The target was a bacterial Fe2OG dioxygenase domain-containing protein.

Target sequence: MPAGQPDLFAAAPALPPGFRHWDEAVPREEERALLEAFAALDFAAFAFHGHAGRRRVVSFGRAYDFEREALRDAPPIPPFLLALRGRVAALAGLAPETLGQVLVTEYPPGAAIGWHRDKAVFGDVLGVSLGAPCLFRLRRKAGASWQRASLRLEPRSAYLLRGPARTEWEHSIPPIAEGLRHSVTFRTLRGT

Starting minibinder sequence: MDEDDEEEERELKRELRRLLRELYAKVKDPEEKKKIVKMYRDAMRGQGPLDEVIYIFRRLLKR

In silico complex, binder last:
Amino acid sequence: MPAGQPDLFAAAPALPPGFRHWDEAVPREEERALLEAFAALDFAAFAFHGHAGRRRVVSFGRAYDFEREALRDAPPIPPFLLALRGRVAALAGLAPETLGQVLVTEYPPGAAIGWHRDKAVFGDVLGVSLGAPCLFRLRRKAGASWQRASLRLEPRSAYLLRGPARTEWEHSIPPIAEGLRHSVTFRTLRGT
Amino acid sequence: MDEDDEEEERELKRELRRLLRELYAKVKDPEEKKKIVKMYRDAMRGQGPLDEVIYIFRRLLKR
């Protein structure tokens, strides 16, 4: 019996409309420099109603205040992040200045982000993944069932959440067992 | 297709409900009770970070 021919027309796993992804969007040297610069940042534990979570964060430009459910001012975006902002803005076809919020997040082992959508005050979302890899999961309710997609975010990769991927799909990152992961998230702003 | 994420989420929500019941019974300060209920509601509605709230509740119960 001859071996079966692989199905050359099998569809690749569908990613949501408006989702884009780029491997190796950041050079290794730039990743190294970013991770070194992060050591000097004043990370604080993620705070929710006065209580400390597991992941650590620093915001620049604007920050979301969970107690006030509104944006507030944050320190200016530091120069060492401006090159990265320019890079991801170009990938997304955006003027860099429209990315007015930057969030740097440190994920120790075991930290996760459950199913959510970014807050409505934000427009497009761009994420840069650094350090340890992770699984990025997406889902959308479709009648009585769910549409699902997932991909591995390798170090130095970037993604874009725009259109349906931003407004209709939830995303999550399950915990990683080992290694330290950082992300840099850039967001445009819009009204509530 | 893959329903493991739904089962994982249901388990997390069951755990959060259990933690809320224990914490609500233990906490005496009315203002703190309001905060833990708010955190619970936000997490259950997808308006707050479910994993972080579980982490926080577990820490509070250890005190």

All structures and effects on binding described here were predicted by computation, and none was measured experimentally.

## Design 1: K38F

The mutation K38F reduced predicted binding. In the starting design, Lys38 of the binder's second helix lay against the target's His49 and formed a salt bridge with its Glu69. With phenylalanine there, the binder could not be placed on the target with confidence. A rigid aromatic ring may have suited this partly polar site poorly, although no contacts were available to test that idea. The starting design remained the running best.

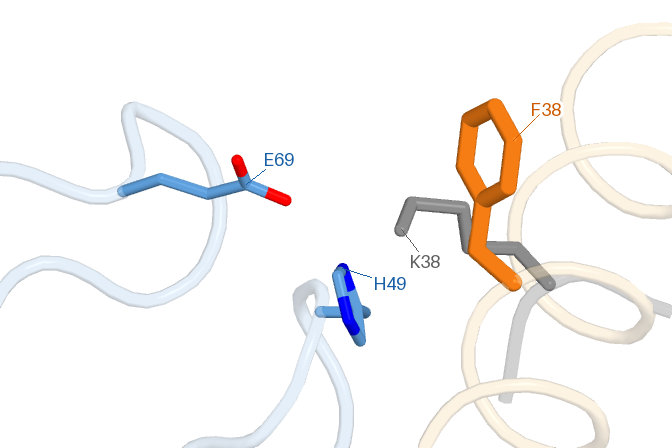
K38F beside target His49 and Glu69, with the old side chain in gray, the new one in orange and target residues in blue. Dashes in these pictures mark polar contacts in a single prediction; a bond that most other predictions lack is treated as absent in the text.

## Design 2: E9Q

With E9Q, predicted binding was reduced. Glu9, in the binder's first helix, had formed a salt bridge with Arg139 on a target strand, and the variant yielded no reliable complex. Glutamine is similar in size but uncharged, which suggested that negative charge mattered here. The mutation was discarded.

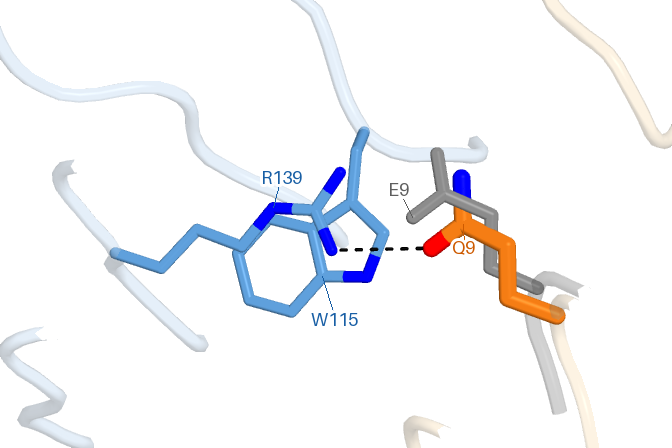
E9Q with target Trp115 and Arg139.

## Design 3: D51L and E52R

Combining D51L and E52R in the binder's third helix reduced predicted binding. Asp51 had hydrogen-bonded to the backbone of target Gly114. Glu52 had packed against the target's Phe46, Gly53, Arg54 and Arg55, hydrogen-bonded to the backbone of both arginines and formed a salt bridge with Arg55. The variant had no dependable binding mode. Repulsion between the new Arg52 and target Arg55 was a plausible cause, but the mutations were not tested separately. Neither was kept.

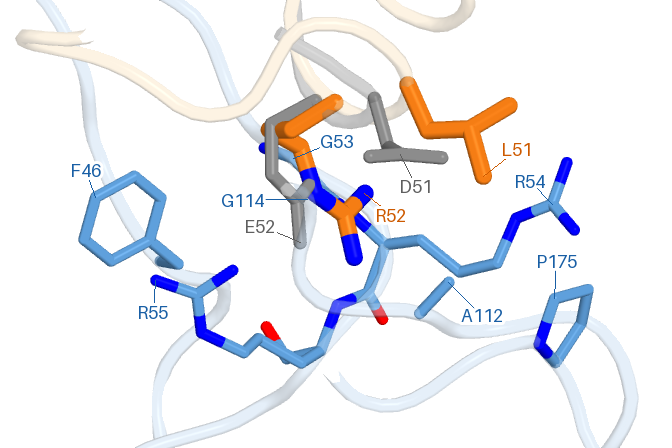
D51L and E52R laid onto the earlier design's pose, with target residues including Phe46, Arg54, Arg55 and Gly114.

## Design 4: D51E and E52L

The pair D51E and E52L left predicted binding essentially unchanged. The binder, however, adopted a different pose. Glu51 gave up the hydrogen bond to target Gly114, lay against Phe48 and Ala52, and took over the salt bridge with Arg55. Leu52 exchanged the polar contacts of glutamate for packing against target Phe46 and Phe66. Supplying Arg55 with another acidic partner may have offset that loss. The starting design was retained.

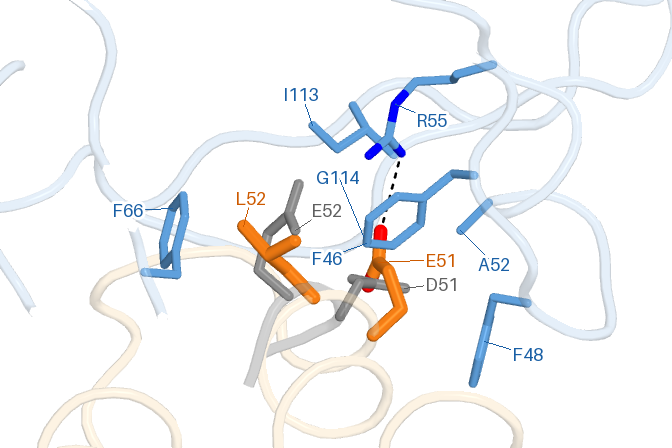
D51E and E52L, with the old binder laid onto the new pose, near target Phe46, Phe48, Ala52, Arg55 and Phe66.

## Design 5: E9D and E52D

Predicted binding was reduced when E9D and E52D were introduced together. Both kept the negative charge but shortened a side chain that had reached a target arginine, Arg139 from position 9 and Arg55 from position 52. No credible pose emerged. Lost reach at one or both sites might have been responsible, and the pair was set aside.

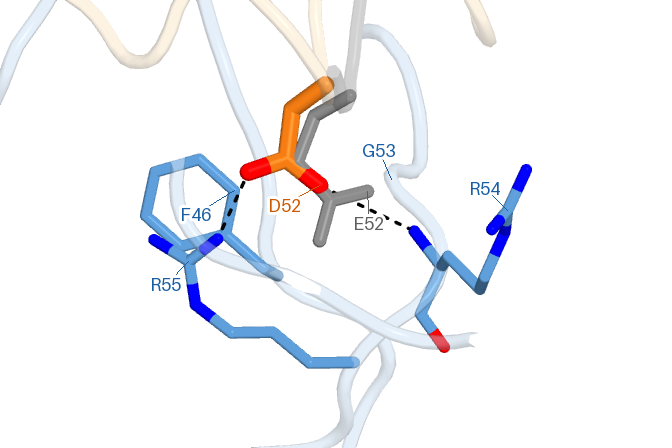
E52D with target Phe46, Gly53, Arg54 and Arg55.

## Design 6: D5L and K38R

D5L together with K38R reduced predicted binding. Asp5, in the binder's first helix, had rested against target Trp115 and Arg148 and formed salt bridges with Arg139 and Arg148, while Lys38 had paired with Glu69. The variant's placement was too uncertain to interpret. Since arginine preserves the charge of lysine, D5L was the likelier cause: leucine may have removed the salt bridges without offering enough packing in return. Both mutations were dropped.

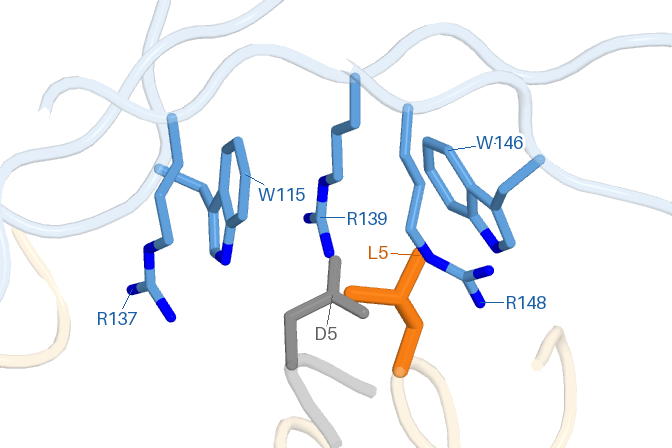
D5L among target Trp115, Arg137, Arg139, Trp146 and Arg148.

## Design 7: E32Q

The single mutation E32Q reduced predicted binding. Glu32, in the binder's second helix, had hydrogen-bonded to His51 in a target loop, and the variant gave no trustworthy complex. Glutamine can also form hydrogen bonds, so this contact alone did not explain the result, although the lost charge may have contributed. Glu32 was kept.

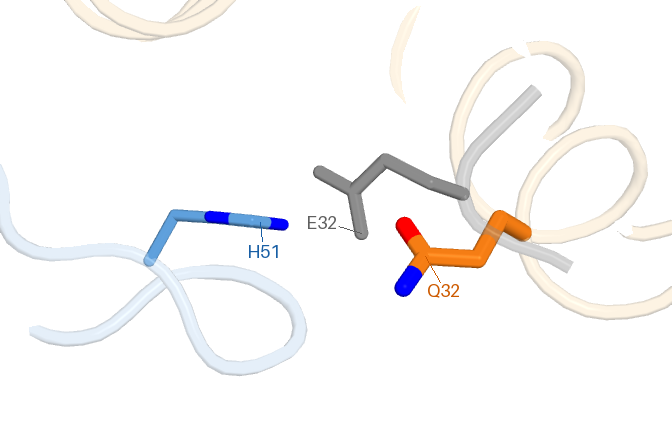
E32Q beside target His51.

## Design 8: E6Q and K38R

After E6Q and K38R, predicted binding was about the same. Gln6, in the binder's first helix, still lay against target Trp146 but lost the hydrogen bond to it and the salt bridge with Arg148. Arg38 stayed on target His49 without pairing with Glu69. These polar contacts therefore seemed dispensable, and the tolerance of K38R pointed further to D5L in design 6. The running best did not change.

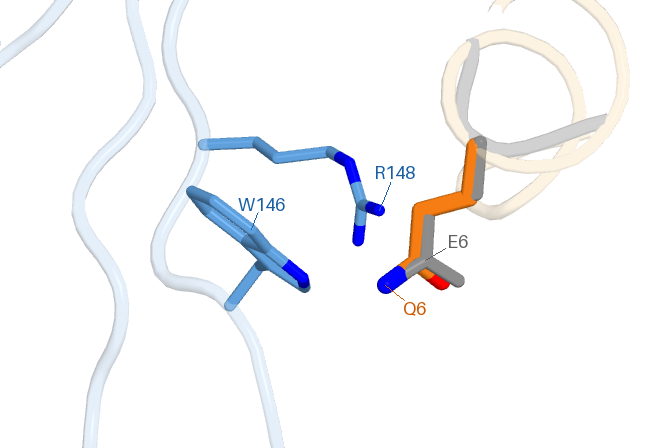
E6Q with target Trp146 and Arg148.

## Design 9: D51Y

D51Y greatly improved predicted binding. Where Asp51 had only hydrogen-bonded to the backbone of target Gly114, Tyr51 packed against Ala112, Ile113, Gly114 and Pro175 and hydrogen-bonded to Arg137. Gly48, in the binder's preceding loop, also gained backbone-to-backbone hydrogen bonds with target Gly114 and Trp115. The broad ring probably covered a surface that aspartate had left open, and may have helped seat the loop.

These gains apparently outweighed the loss of the Lys38 salt bridge with target Glu69, the Gln47 backbone hydrogen bond to target Lys119 and the packing of Pro49 on target Phe46. This design became the running best.

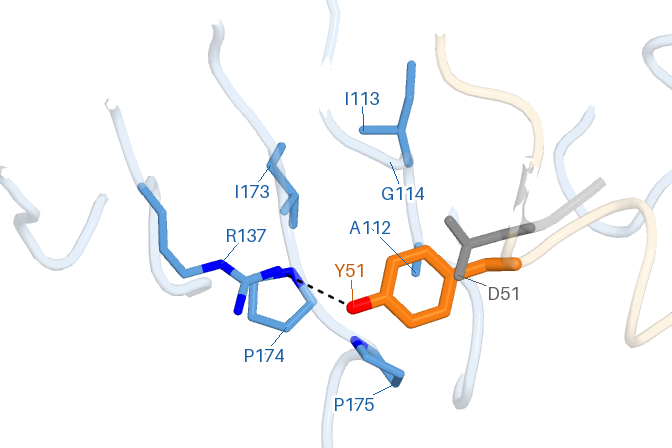
D51Y with target residues including Ala112, Ile113, Gly114, Arg137 and Pro175.

## Design 10: D5W and P49L

Adding D5W and P49L improved predicted binding. In the running best, Asp5 had touched only target Trp115, whereas Trp5 spread across Trp115, Arg137, Arg148 and Ser150. An indole ring can lie against both aromatic and arginine side chains, which may explain why it suited this site. In the binder's third helix, Leu49 kept proline's contact with target Phe48 and also reached Phe46.

Elsewhere, binder Glu9 gained packing on Trp115, and Glu52 gained Phe46 while losing its packing on Arg54. Tyr51 lost its hydrogen bond to Arg137. Neither mutation could be credited alone, and both joined D51Y in the new running best.

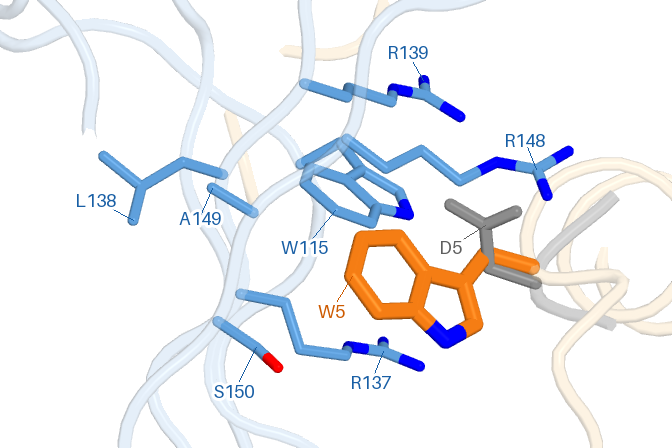
D5W with target residues including Trp115, Arg137, Arg148 and Ser150.

## Design 11: D42H

D42H made little difference to predicted binding. In the binder's second helix, His42 rested against target Phe48 as Asp42 had in the running best, and Leu49 gained a contact with target Phe66. The position did not appear to require a negative charge. The mutation was not carried forward.

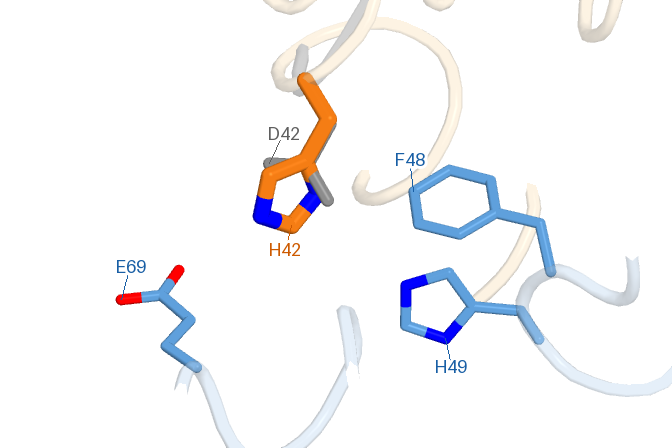
D42H near target Phe48, His49 and Glu69.

## Design 12: E3Y and Y55P

With E3Y and Y55P, predicted binding was sharply reduced. Near the binder's N-terminus, the Glu3 backbone had hydrogen-bonded to target Arg148, whereas Tyr3 merely grazed Arg137. Tyr55 had packed against target Gly53 and Arg54, but Pro55 held no persistent contact. Binder Glu52 also lost its packing and backbone hydrogen bond with Arg55, and Ile56 lost contact with Gly53. Proline lacks the amide hydrogen needed within a helix, so distortion of the third helix was a likely cause, though E3Y may have contributed. Both were discarded.

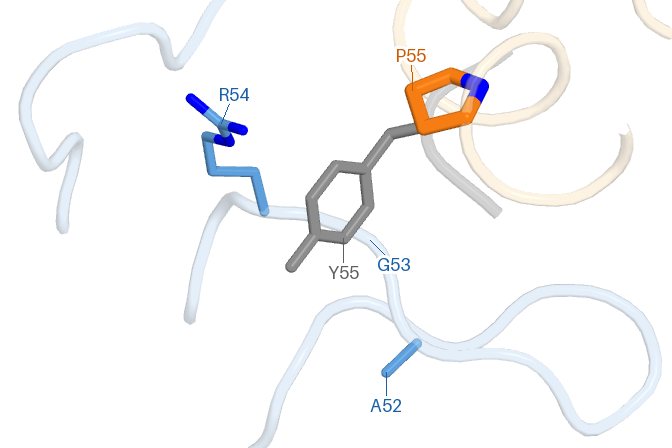
Y55P beside target Ala52, Gly53 and Arg54.

## Design 13: E3D and E6V

Predicted binding was largely unaffected by E3D and E6V. Asp3 replaced the backbone hydrogen bond to target Arg148 with packing and a salt bridge. Val6 stayed against target Trp146 but lost the salt bridges that Glu6 had made with Arg139 and Arg148. The changes may have offset each other, or, as design 8 suggested, charge at position 6 mattered little. Neither was adopted.

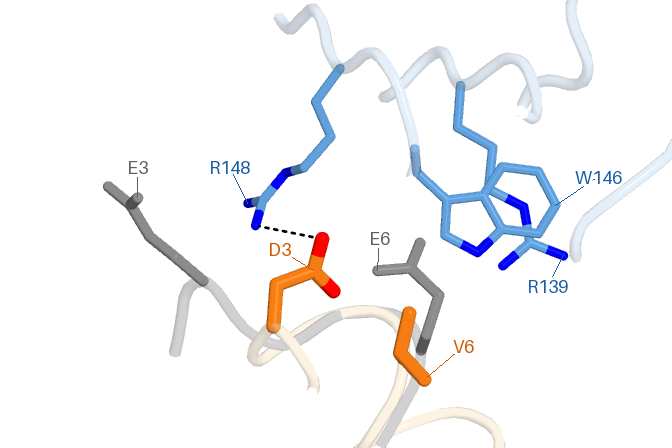
E3D and E6V with target Arg139, Trp146 and Arg148.

## Design 14: K38A

K38A left predicted binding nearly unchanged. Ala38 still touched target His49, and binder Glu52 regained packing on target Arg54. Lys38 had already lost its salt bridge in design 9, so shortening it probably cost little. This suggested that K38F had suffered from the ring's bulk or shape, although it was tested in a different background. Lys38 was retained.

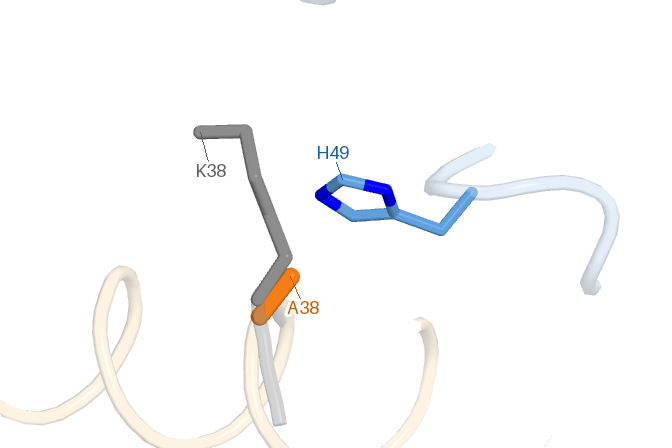
K38A beside target His49.

## Design 15: E52D and R59E

The combination of E52D and R59E produced no clear change in predicted binding. Asp52 kept the packing on target Phe46 and the salt bridge with Arg55, but lost the other contacts of glutamate, including its hydrogen bonds to the target backbone. Further along the third helix, Glu59 made no lasting contact, whereas Arg59 had hydrogen-bonded to the backbone of target Ala52. These hydrogen bonds thus seemed dispensable here. The outcome of design 5 may have reflected E9D, or a starting interface less able to absorb E52D. The running best was kept.

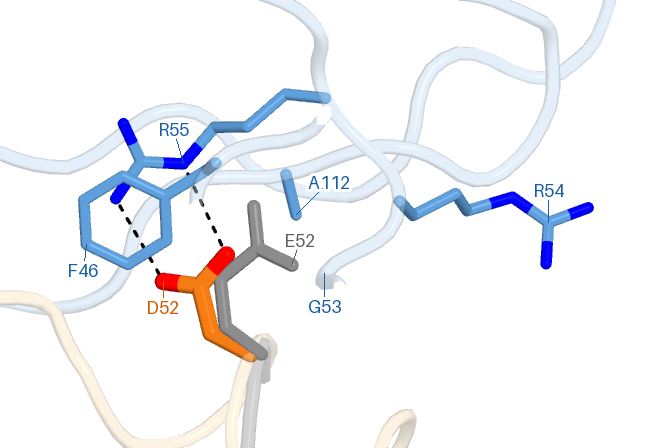
E52D with target Phe46, Gly53, Arg54, Arg55 and Ala112.

## What the predictions favored

The best overall was design 10, carrying D5W, P49L and D51Y. Its modelled interface was confident, and its predicted binding was greatly improved over the start.

Final sequence: MDEDWEEEERELKRELRRLLRELYAKVKDPEEKKKIVKMYRDAMRGQGLLYEVIYIFRRLLKR

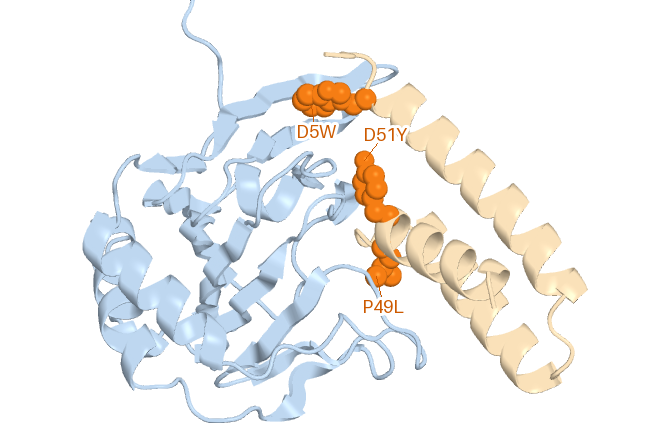
The final complex, with the target in pale blue, the binder in pale orange and side chains that differ from the start as orange spheres.

The predictions most clearly favored tyrosine at binder position 51, covering target Ala112 to Gly114 and Pro175. As a pair, they also favored tryptophan at position 5, against target Trp115 and nearby arginines, and leucine at position 49, against Phe46 and Phe48. Binder Met39, Val53, Tyr55, Ile56 and Leu60 packed along the target loop from Phe48 to Arg54, although most were never varied.

Around this packing, the predictions favored glutamate at position 9 for target Arg139, glutamate at position 32 for His51, and an acidic partner for Arg55, normally at position 52. Positions 6, 38 and 42 tolerated some substitution. The changes to avoid were neutralizing Glu9 or Glu32 and placing phenylalanine at position 38. On the less certain evidence of paired mutations, the predictions also disfavored leucine at position 5, a positive charge facing Arg55 and proline at position 55, within the third helix.